User: The target is molybdenum cofactor biosynthesis protein B.

Target sequence: MSQVSTEFIPTRIAILTVSNRRGEEDDTSGHYLRDSAQEAGHHVVDKAIVKENRYAIRAQVSAWIASDDVQVVLITGGTGLTEGDQAPEALLPLFDREVEGFGEVFRMLSFEEIGTSTLQSRAVAGVANKTLIFAMPGSTKACRTAWENIIAPQLDARTRPCNFHPHLKK

Starting binder sequence: NRFLRAILARLKAIRERLSQLAVAFWRRKDSSPEAAELLEETDAIVRSVNQIIRAVKQLIRELEGGGDDADLDADDAAN

Predicted starting complex, target first:
Amino acid sequence: MSQVSTEFIPTRIAILTVSNRRGEEDDTSGHYLRDSAQEAGHHVVDKAIVKENRYAIRAQVSAWIASDDVQVVLITGGTGLTEGDQAPEALLPLFDREVEGFGEVFRMLSFEEIGTSTLQSRAVAGVANKTLIFAMPGSTKACRTAWENIIAPQLDARTRPCNFHPHLKK
Amino acid sequence: NRFLRAILARLKAIRERLSQLAVAFWRRKDSSPEAAELLEETDAIVRSVNQIIRAVKQLIRELEGGGDDADLDADDAAN
Repeated sequence: MSQVSTEFIPTRIAILTVSNRRGEEDDTSGHYLRDSAQEAGHHVVDKAIVKENRYAIRAQVSAWIASDDVQVVLITGGTGLTEGDQAPEALLPLFDREVEGFGEVFRMLSFEEIGTSTLQSRAVAGVANKTLIFAMPGSTKACRTAWENIIAPQLDARTRPCNFHPHLKK
Repeated sequence: NRFLRAILARLKAIRERLSQLAVAFWRRKDSSPEAAELLEETDAIVRSVNQIIRAVKQLIRELEGGGDDADLDADDAAN
């Protein structure tokens, strides 16, 4: 069981938006994640937008997995059920260990908001090279659900009985 | 209130720049005692800026009728 800290410890976060349509100016969900991470006290060390293409997603995320600078990757978009929704398929082969509970808790919370429509909302998480990766739907509301209720608490080294800090790069 | 929202946007921009400085100091902290000290000071300033941002958000909510309809957490489009 990993030891819990008595003080907040910033993490180094990279943010990826998966979209064929959005640029930096109108990347509302990516901006939400950046603002939220910074407001919690974390450092956003990179932010990118890639097309809805599993190889583009995989290339960017693999670079961050290999980097010493990036402890956490937050990914928004590409998680639906259409042909263009390829983020889970891009990411799952990269994981050393999947964090299946993320998708389970996300859909439990999303069910309270949108009912059975949550069945069409995929969410995946995992650890690769001690890099923690979360992928969530592309709406700001979905990002808020995941951030406020799941990710922010688990990136806080003070959260009891445990949090994800022991699993992160130095 | 347009004025308070402009202040909020500027505070968020300052926070982003301070976060970038913190990362730069973090990269040098093991080889430079000065960088380690600057990292601590920068993080402390970011915490202070975050307190001000939360206060400004609360004031906007109170003046605009307390509704959750204002998406202050993601409203960067009005820059």

Expert: Every structure and every effect on binding here is a computational prediction, not a measurement.

User: The first candidate pairs D73N with A77P. The binder's loop residue Asp73 touches target Tyr32 and forms a salt bridge with Arg144, but lies near Glu39 and Glu148. Binder Ala77 has no lasting contact. Does this variant bind more tightly than the start?

Expert: Yes, it is predicted to bind more tightly, and becomes the reference for further edits. Asn73 still touches target Tyr32, while Pro77 makes no consistent contact. Binder Arg15 and Lys57 gain salt bridges to target Asp35, and binder Ser19 hydrogen bonds to target His43. Relieving charge repulsion may outweigh the lost bridge, though neither edit is tested alone.

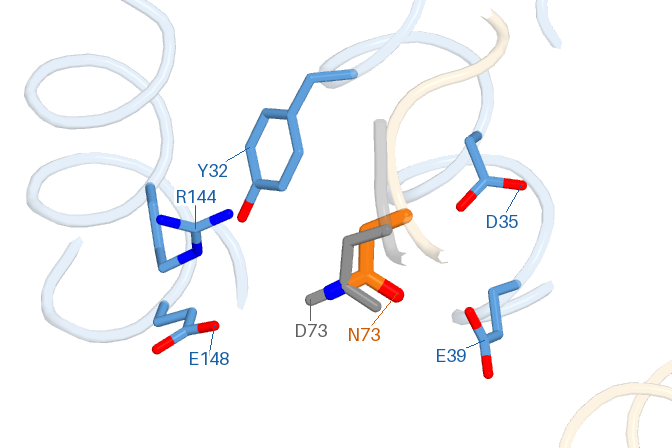
D73N, with the old side chain gray, the new one orange, and target Tyr32, Asp35, Glu39, Arg144 and Glu148 blue. In every panel, a dashed line is a polar contact in that particular model; the text counts only contacts that most of the models share.

User: In the binder's first helix, Lys12 pairs with target Asp35 and Ala22 rests against target His43. How would binding shift with K12Y and A22L?

Expert: It is predicted to weaken greatly, so the reference stays. Tyr12 only grazes target Asp35, Leu22 still meets His43, and the binder shifts, with its Ser19 and Val23 losing that histidine. Lost charge, added bulk or both could be responsible.

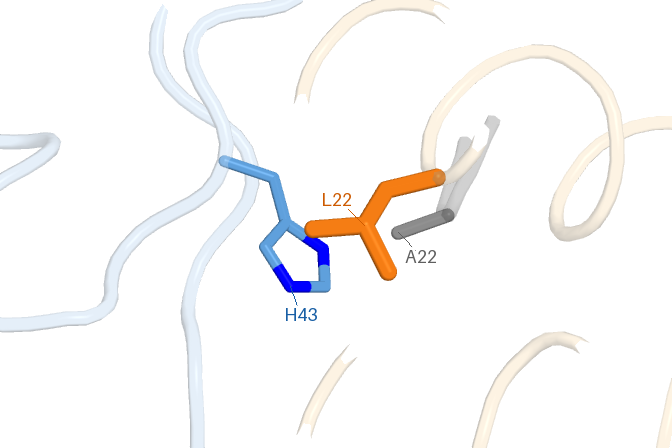
A22L beside target His43.

User: Asp43, in the binder's second helix, hydrogen bonds to target His43. Is the D43L variant a stronger binder?

Expert: No, it is predicted to be far weaker and is dropped. The binder cannot be placed reliably, so its new contacts are unknown. Leucine cannot make the hydrogen bond, which may be an important anchor.

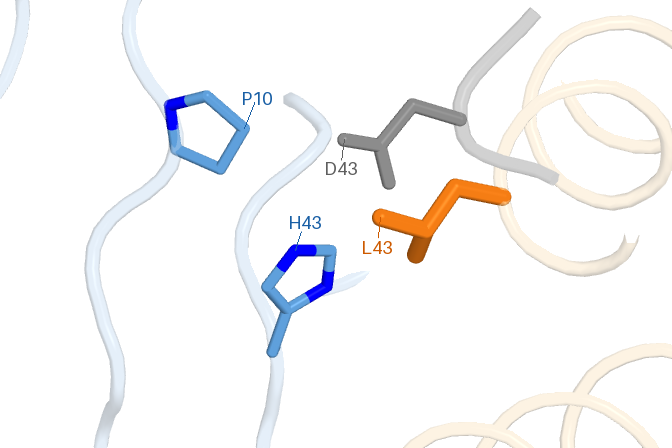
D43L with target Pro10 and His43.

User: Trp26, in the binder's first helix, lies against target Arg12 and Asp69. Does W26E bind more tightly than the reference?

Expert: No, predicted binding is essentially unchanged, so Trp26 stays. Glu26 touches target Arg12 and forms a salt bridge with it, while the binder shifts and exchanges contacts elsewhere. Charge pairing may roughly compensate for the lost aromatic surface.

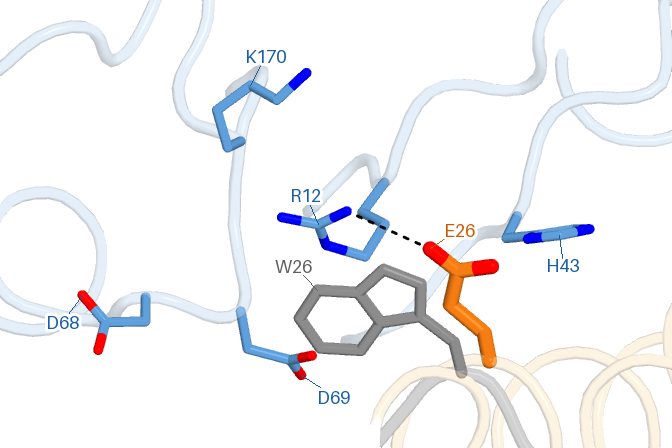
W26E with target Arg12, His43, Asp68, Asp69 and Lys170.

User: Lys57, in the binder's second helix, bridges to target Asp35 and Glu39. What would K57R do to binding?

Expert: It would likely weaken in the prediction, so lysine stays. Arg57 pairs only with target Glu39, and the pose moves, separating binder Ser19 and Ala22 from target His43. Since the charge is the same, arginine's broader shape may be the difficulty.

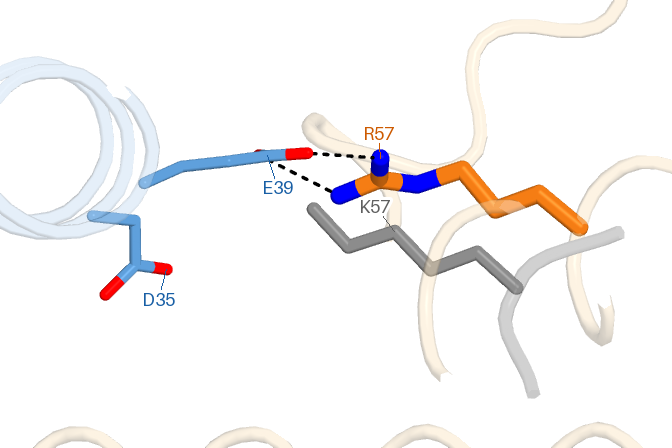
K57R near target Asp35 and Glu39.

User: Asn50, in the same binder helix, hydrogen bonds to the backbone of target Gln38 and Glu39 and leans on Glu39. Is N50A a stronger binder?

Expert: No, its computed binding is much weaker, and the edit is discarded. Ala50 still touches target Glu39, but the hydrogen bonds disappear. Asparagine's amide probably fixes the helix against the target backbone in a way a methyl group cannot.

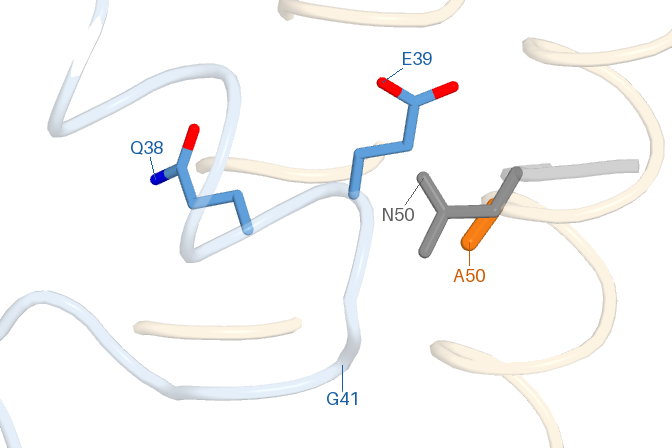
N50A with target Gln38, Glu39 and Gly41.

User: The binder's loop residue Asn73 sits against target Tyr32. Does N73Y tighten binding?

Expert: No, modelled binding hardly changes, and Asn73 remains. Tyr73 meets the same target tyrosine, so an aromatic ring seems to add little here.

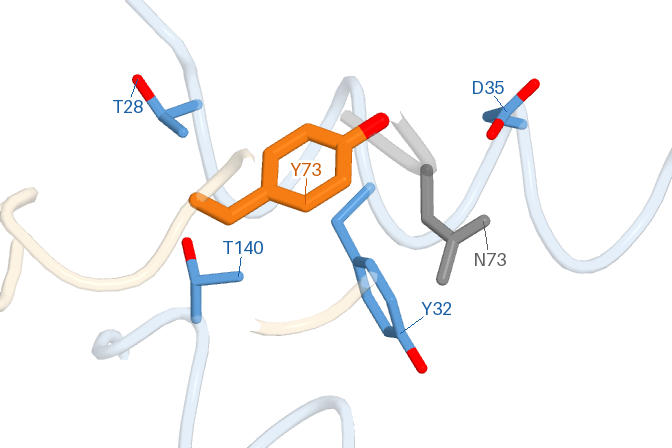
N73Y, with the old binder overlaid on the new pose, near target Thr28, Tyr32, Asp35 and Thr140.

User: Val46, in the binder's second helix, has no consistent target contact. How would binding respond to V46I?

Expert: It is expected to strengthen, and this candidate becomes the reference. Ile46 just brushes target His43. Its extra carbon may fill a small gap or steady the helices, but so light a contact does not fully explain the gain.

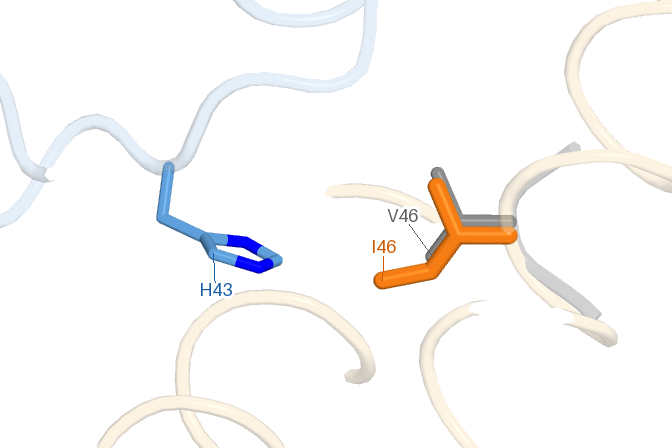
V46I beside target His43.

User: Leu39, earlier in that binder helix, also lacks a lasting target contact. Is L39Y a stronger binder?

Expert: No, it is predicted to be weaker, so Leu39 stays. Tyr39 presses against target His43 and hydrogen bonds to it, but binder Ser19, Ala22 and Val23 all lose that histidine. The new contact apparently displaces more useful ones.

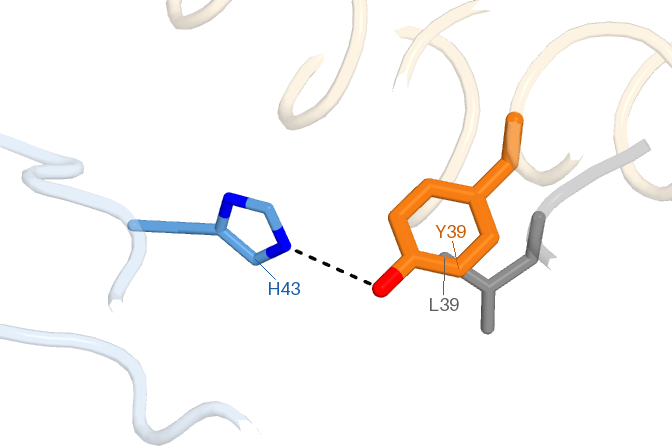
L39Y beside target His43.

User: Ser19, in the binder's first helix, hydrogen bonds to target His43. Does S19N bind more tightly than the reference?

Expert: Yes, tighter binding is predicted, making this the new reference. Asn19 nestles against target Gln38 and Val44 and hydrogen bonds to the Val44 backbone. Binder Arg15 gains a bridge to target Glu39 and binder Asn73 a bond to target Ser36, though binder Val23 loses target His43 and Lys57 loses target Asp35. The longer amide probably reaches backbone that serine cannot.

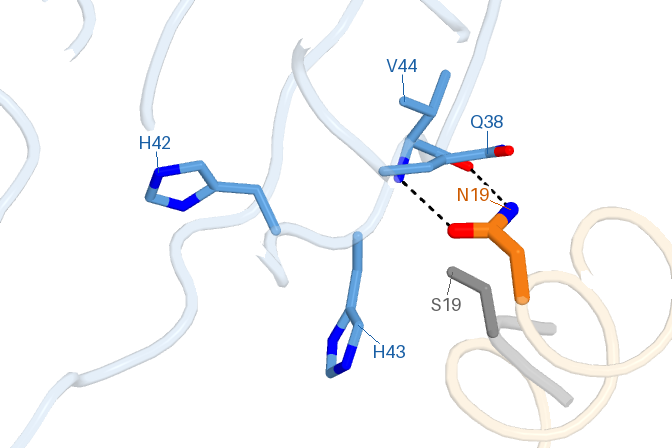
S19N with target Gln38, His42, His43 and Val44.

User: Binder Asn50 still holds the backbone of target Gln38 and Glu39. How would binding shift with N50Y?

Expert: It is predicted to weaken sharply, and the reference stands. No dependable pose emerges. Together with the alanine result, this suggests the site needs a compact amide, which a large ring cannot replace even when it carries a hydroxyl.

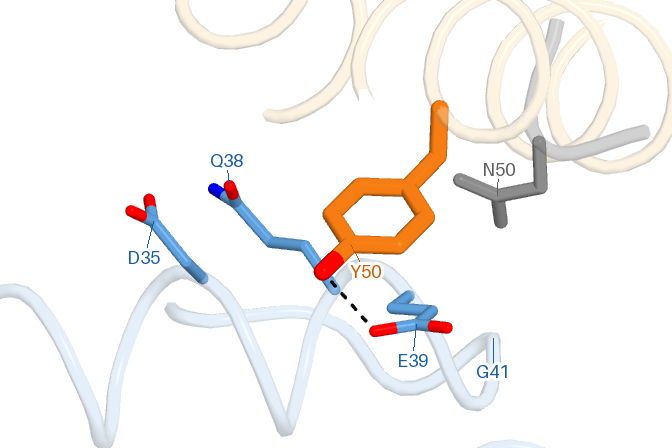
N50Y with target Asp35, Gln38, Glu39 and Gly41.

User: Glu16, in the binder's first helix, hydrogen bonds to target Gln38. Is E16Q a stronger binder?

Expert: No, it is expected to bind about as well, so Glu16 is kept. Gln16 instead touches and hydrogen bonds to target Arg34, while binder Arg15 loses its bridge to target Asp35. One polar contact seems to substitute for another, with no need for the negative charge.

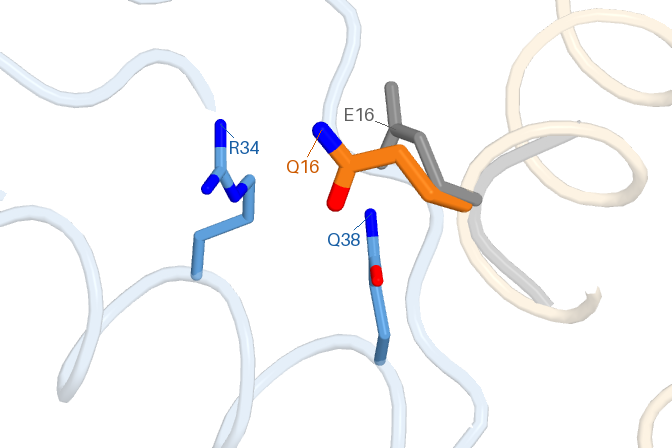
E16Q near target Arg34 and Gln38.

User: The binder's loop residue Asp75 lies near the similarly charged target Asp35. Does D75M bind more tightly?

Expert: No, computed binding is much the same, and the edit is not kept. Met75 finds no stable partner. Binder Lys57 regains target Asp35, while binder Asn73 loses its bond to target Ser36, which may offset any relief of repulsion.

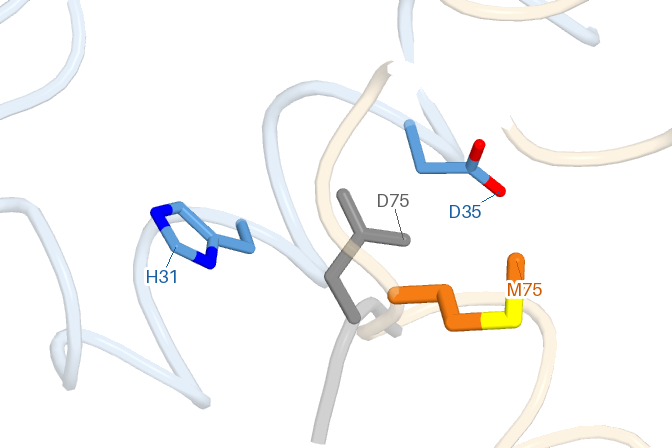
D75M near target His31 and Asp35.

User: Asp71, also in the binder's loop, lies against target Arg144 in a salt bridge. How would D71E change binding?

Expert: Predicted binding would probably not shift, so Asp71 stays. Glu71 has no persistent target contact, suggesting that this loop bridge contributes little.

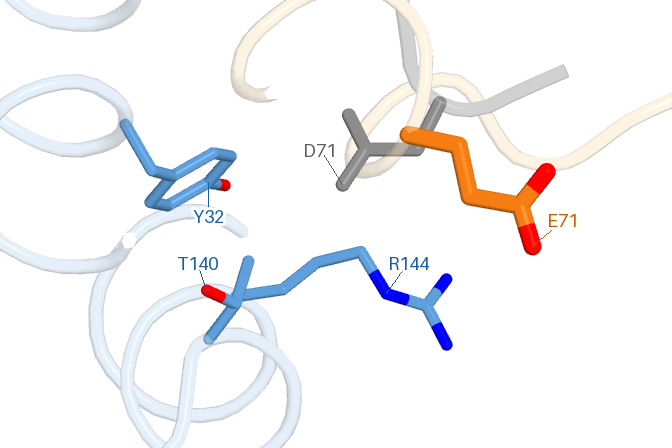
D71E with target Tyr32, Thr140 and Arg144.

User: Binder Glu16 bonds to target Gln38, and binder Ala22 touches target His43. Is a candidate with E16D and A22K stronger?

Expert: No, it is modelled as far weaker and is set aside. Asp16 keeps the bond and adds a bridge to target Arg34, while Lys22 touches target His43 and bonds to the Gly41 backbone. Yet the pose shifts, binder Asp43 loses its bond to target His43, and binder Arg15 and Asn19 lose packing. Both candidates that enlarge Ala22 fare badly, hinting at crowding, but neither isolates that edit.

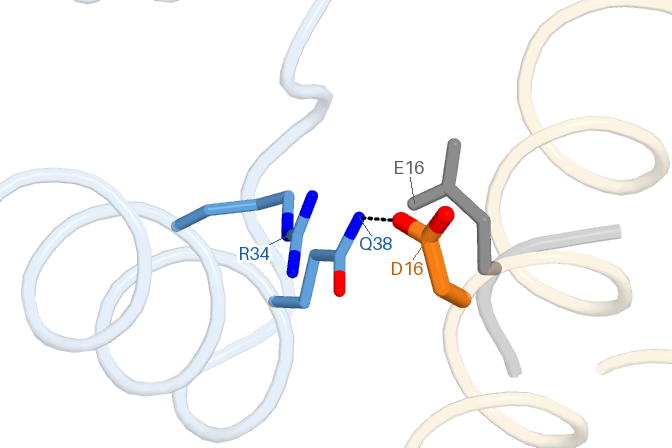
E16D near target Arg34 and Gln38.

User: Binder Asn19 touches target Gln38 and Val44 and bonds to the latter's backbone. Does N19F bind more tightly than the reference?

Expert: No, predicted binding is much weaker, so Asn19 remains. Phe19 spreads across target Gln38, Gly41, His42 and His43 without the backbone bond. Binder Arg15 loses target Glu39, and binder Ala22 loses target His43. Serine and asparagine both hydrogen bond here, so a modest polar group probably fits better than a broad hydrophobic one.

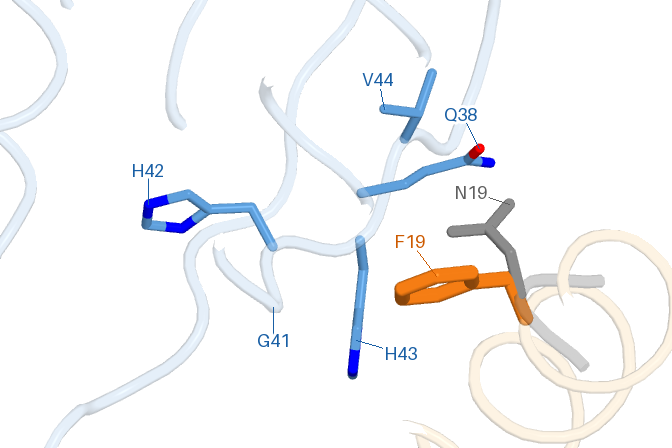
N19F with target Gln38, Gly41, His42, His43 and Val44.

User: Which design comes out best overall, and what does this target want from a binder?

Expert: The best carries S19N, V46I, D73N and A77P. It has a confidently modelled interface and is predicted to bind far better than the start.

Final binder sequence: NRFLRAILARLKAIRERLNQLAVAFWRRKDSSPEAAELLEETDAIIRSVNQIIRAVKQLIRELEGGGDDADLNADDPAN

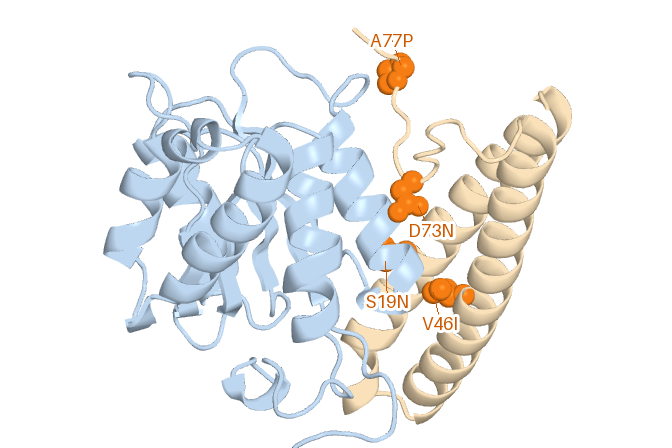
The final complex, with the target pale blue, the binder pale orange and side chains that differ from the start as orange spheres.

The predictions favor compact polar side chains at the center of the interface: binder Asn19 and Asn50 bonding to target backbone, and binder Asp43 bonding to target His43. Around that histidine they favor modest hydrophobic residues on the binder, with isoleucine at 46, leucine rather than tyrosine at 39 and, less certainly, alanine at 22.

The target's acidic Asp35 and Glu39 are met by binder Lys12, Arg15 and Lys57, with lysine preferred over arginine at 57. A neutral residue at binder position 73 may also suit this acidic surface. Binder positions 16, 26, 71, 73 and 75 each tolerate a substitution with little predicted change.

The predictions argue against removing the central hydrogen bonds or placing large rings at binder positions 19, 39 and 50. An added contact can be a poor trade when it dislodges those already around target His43.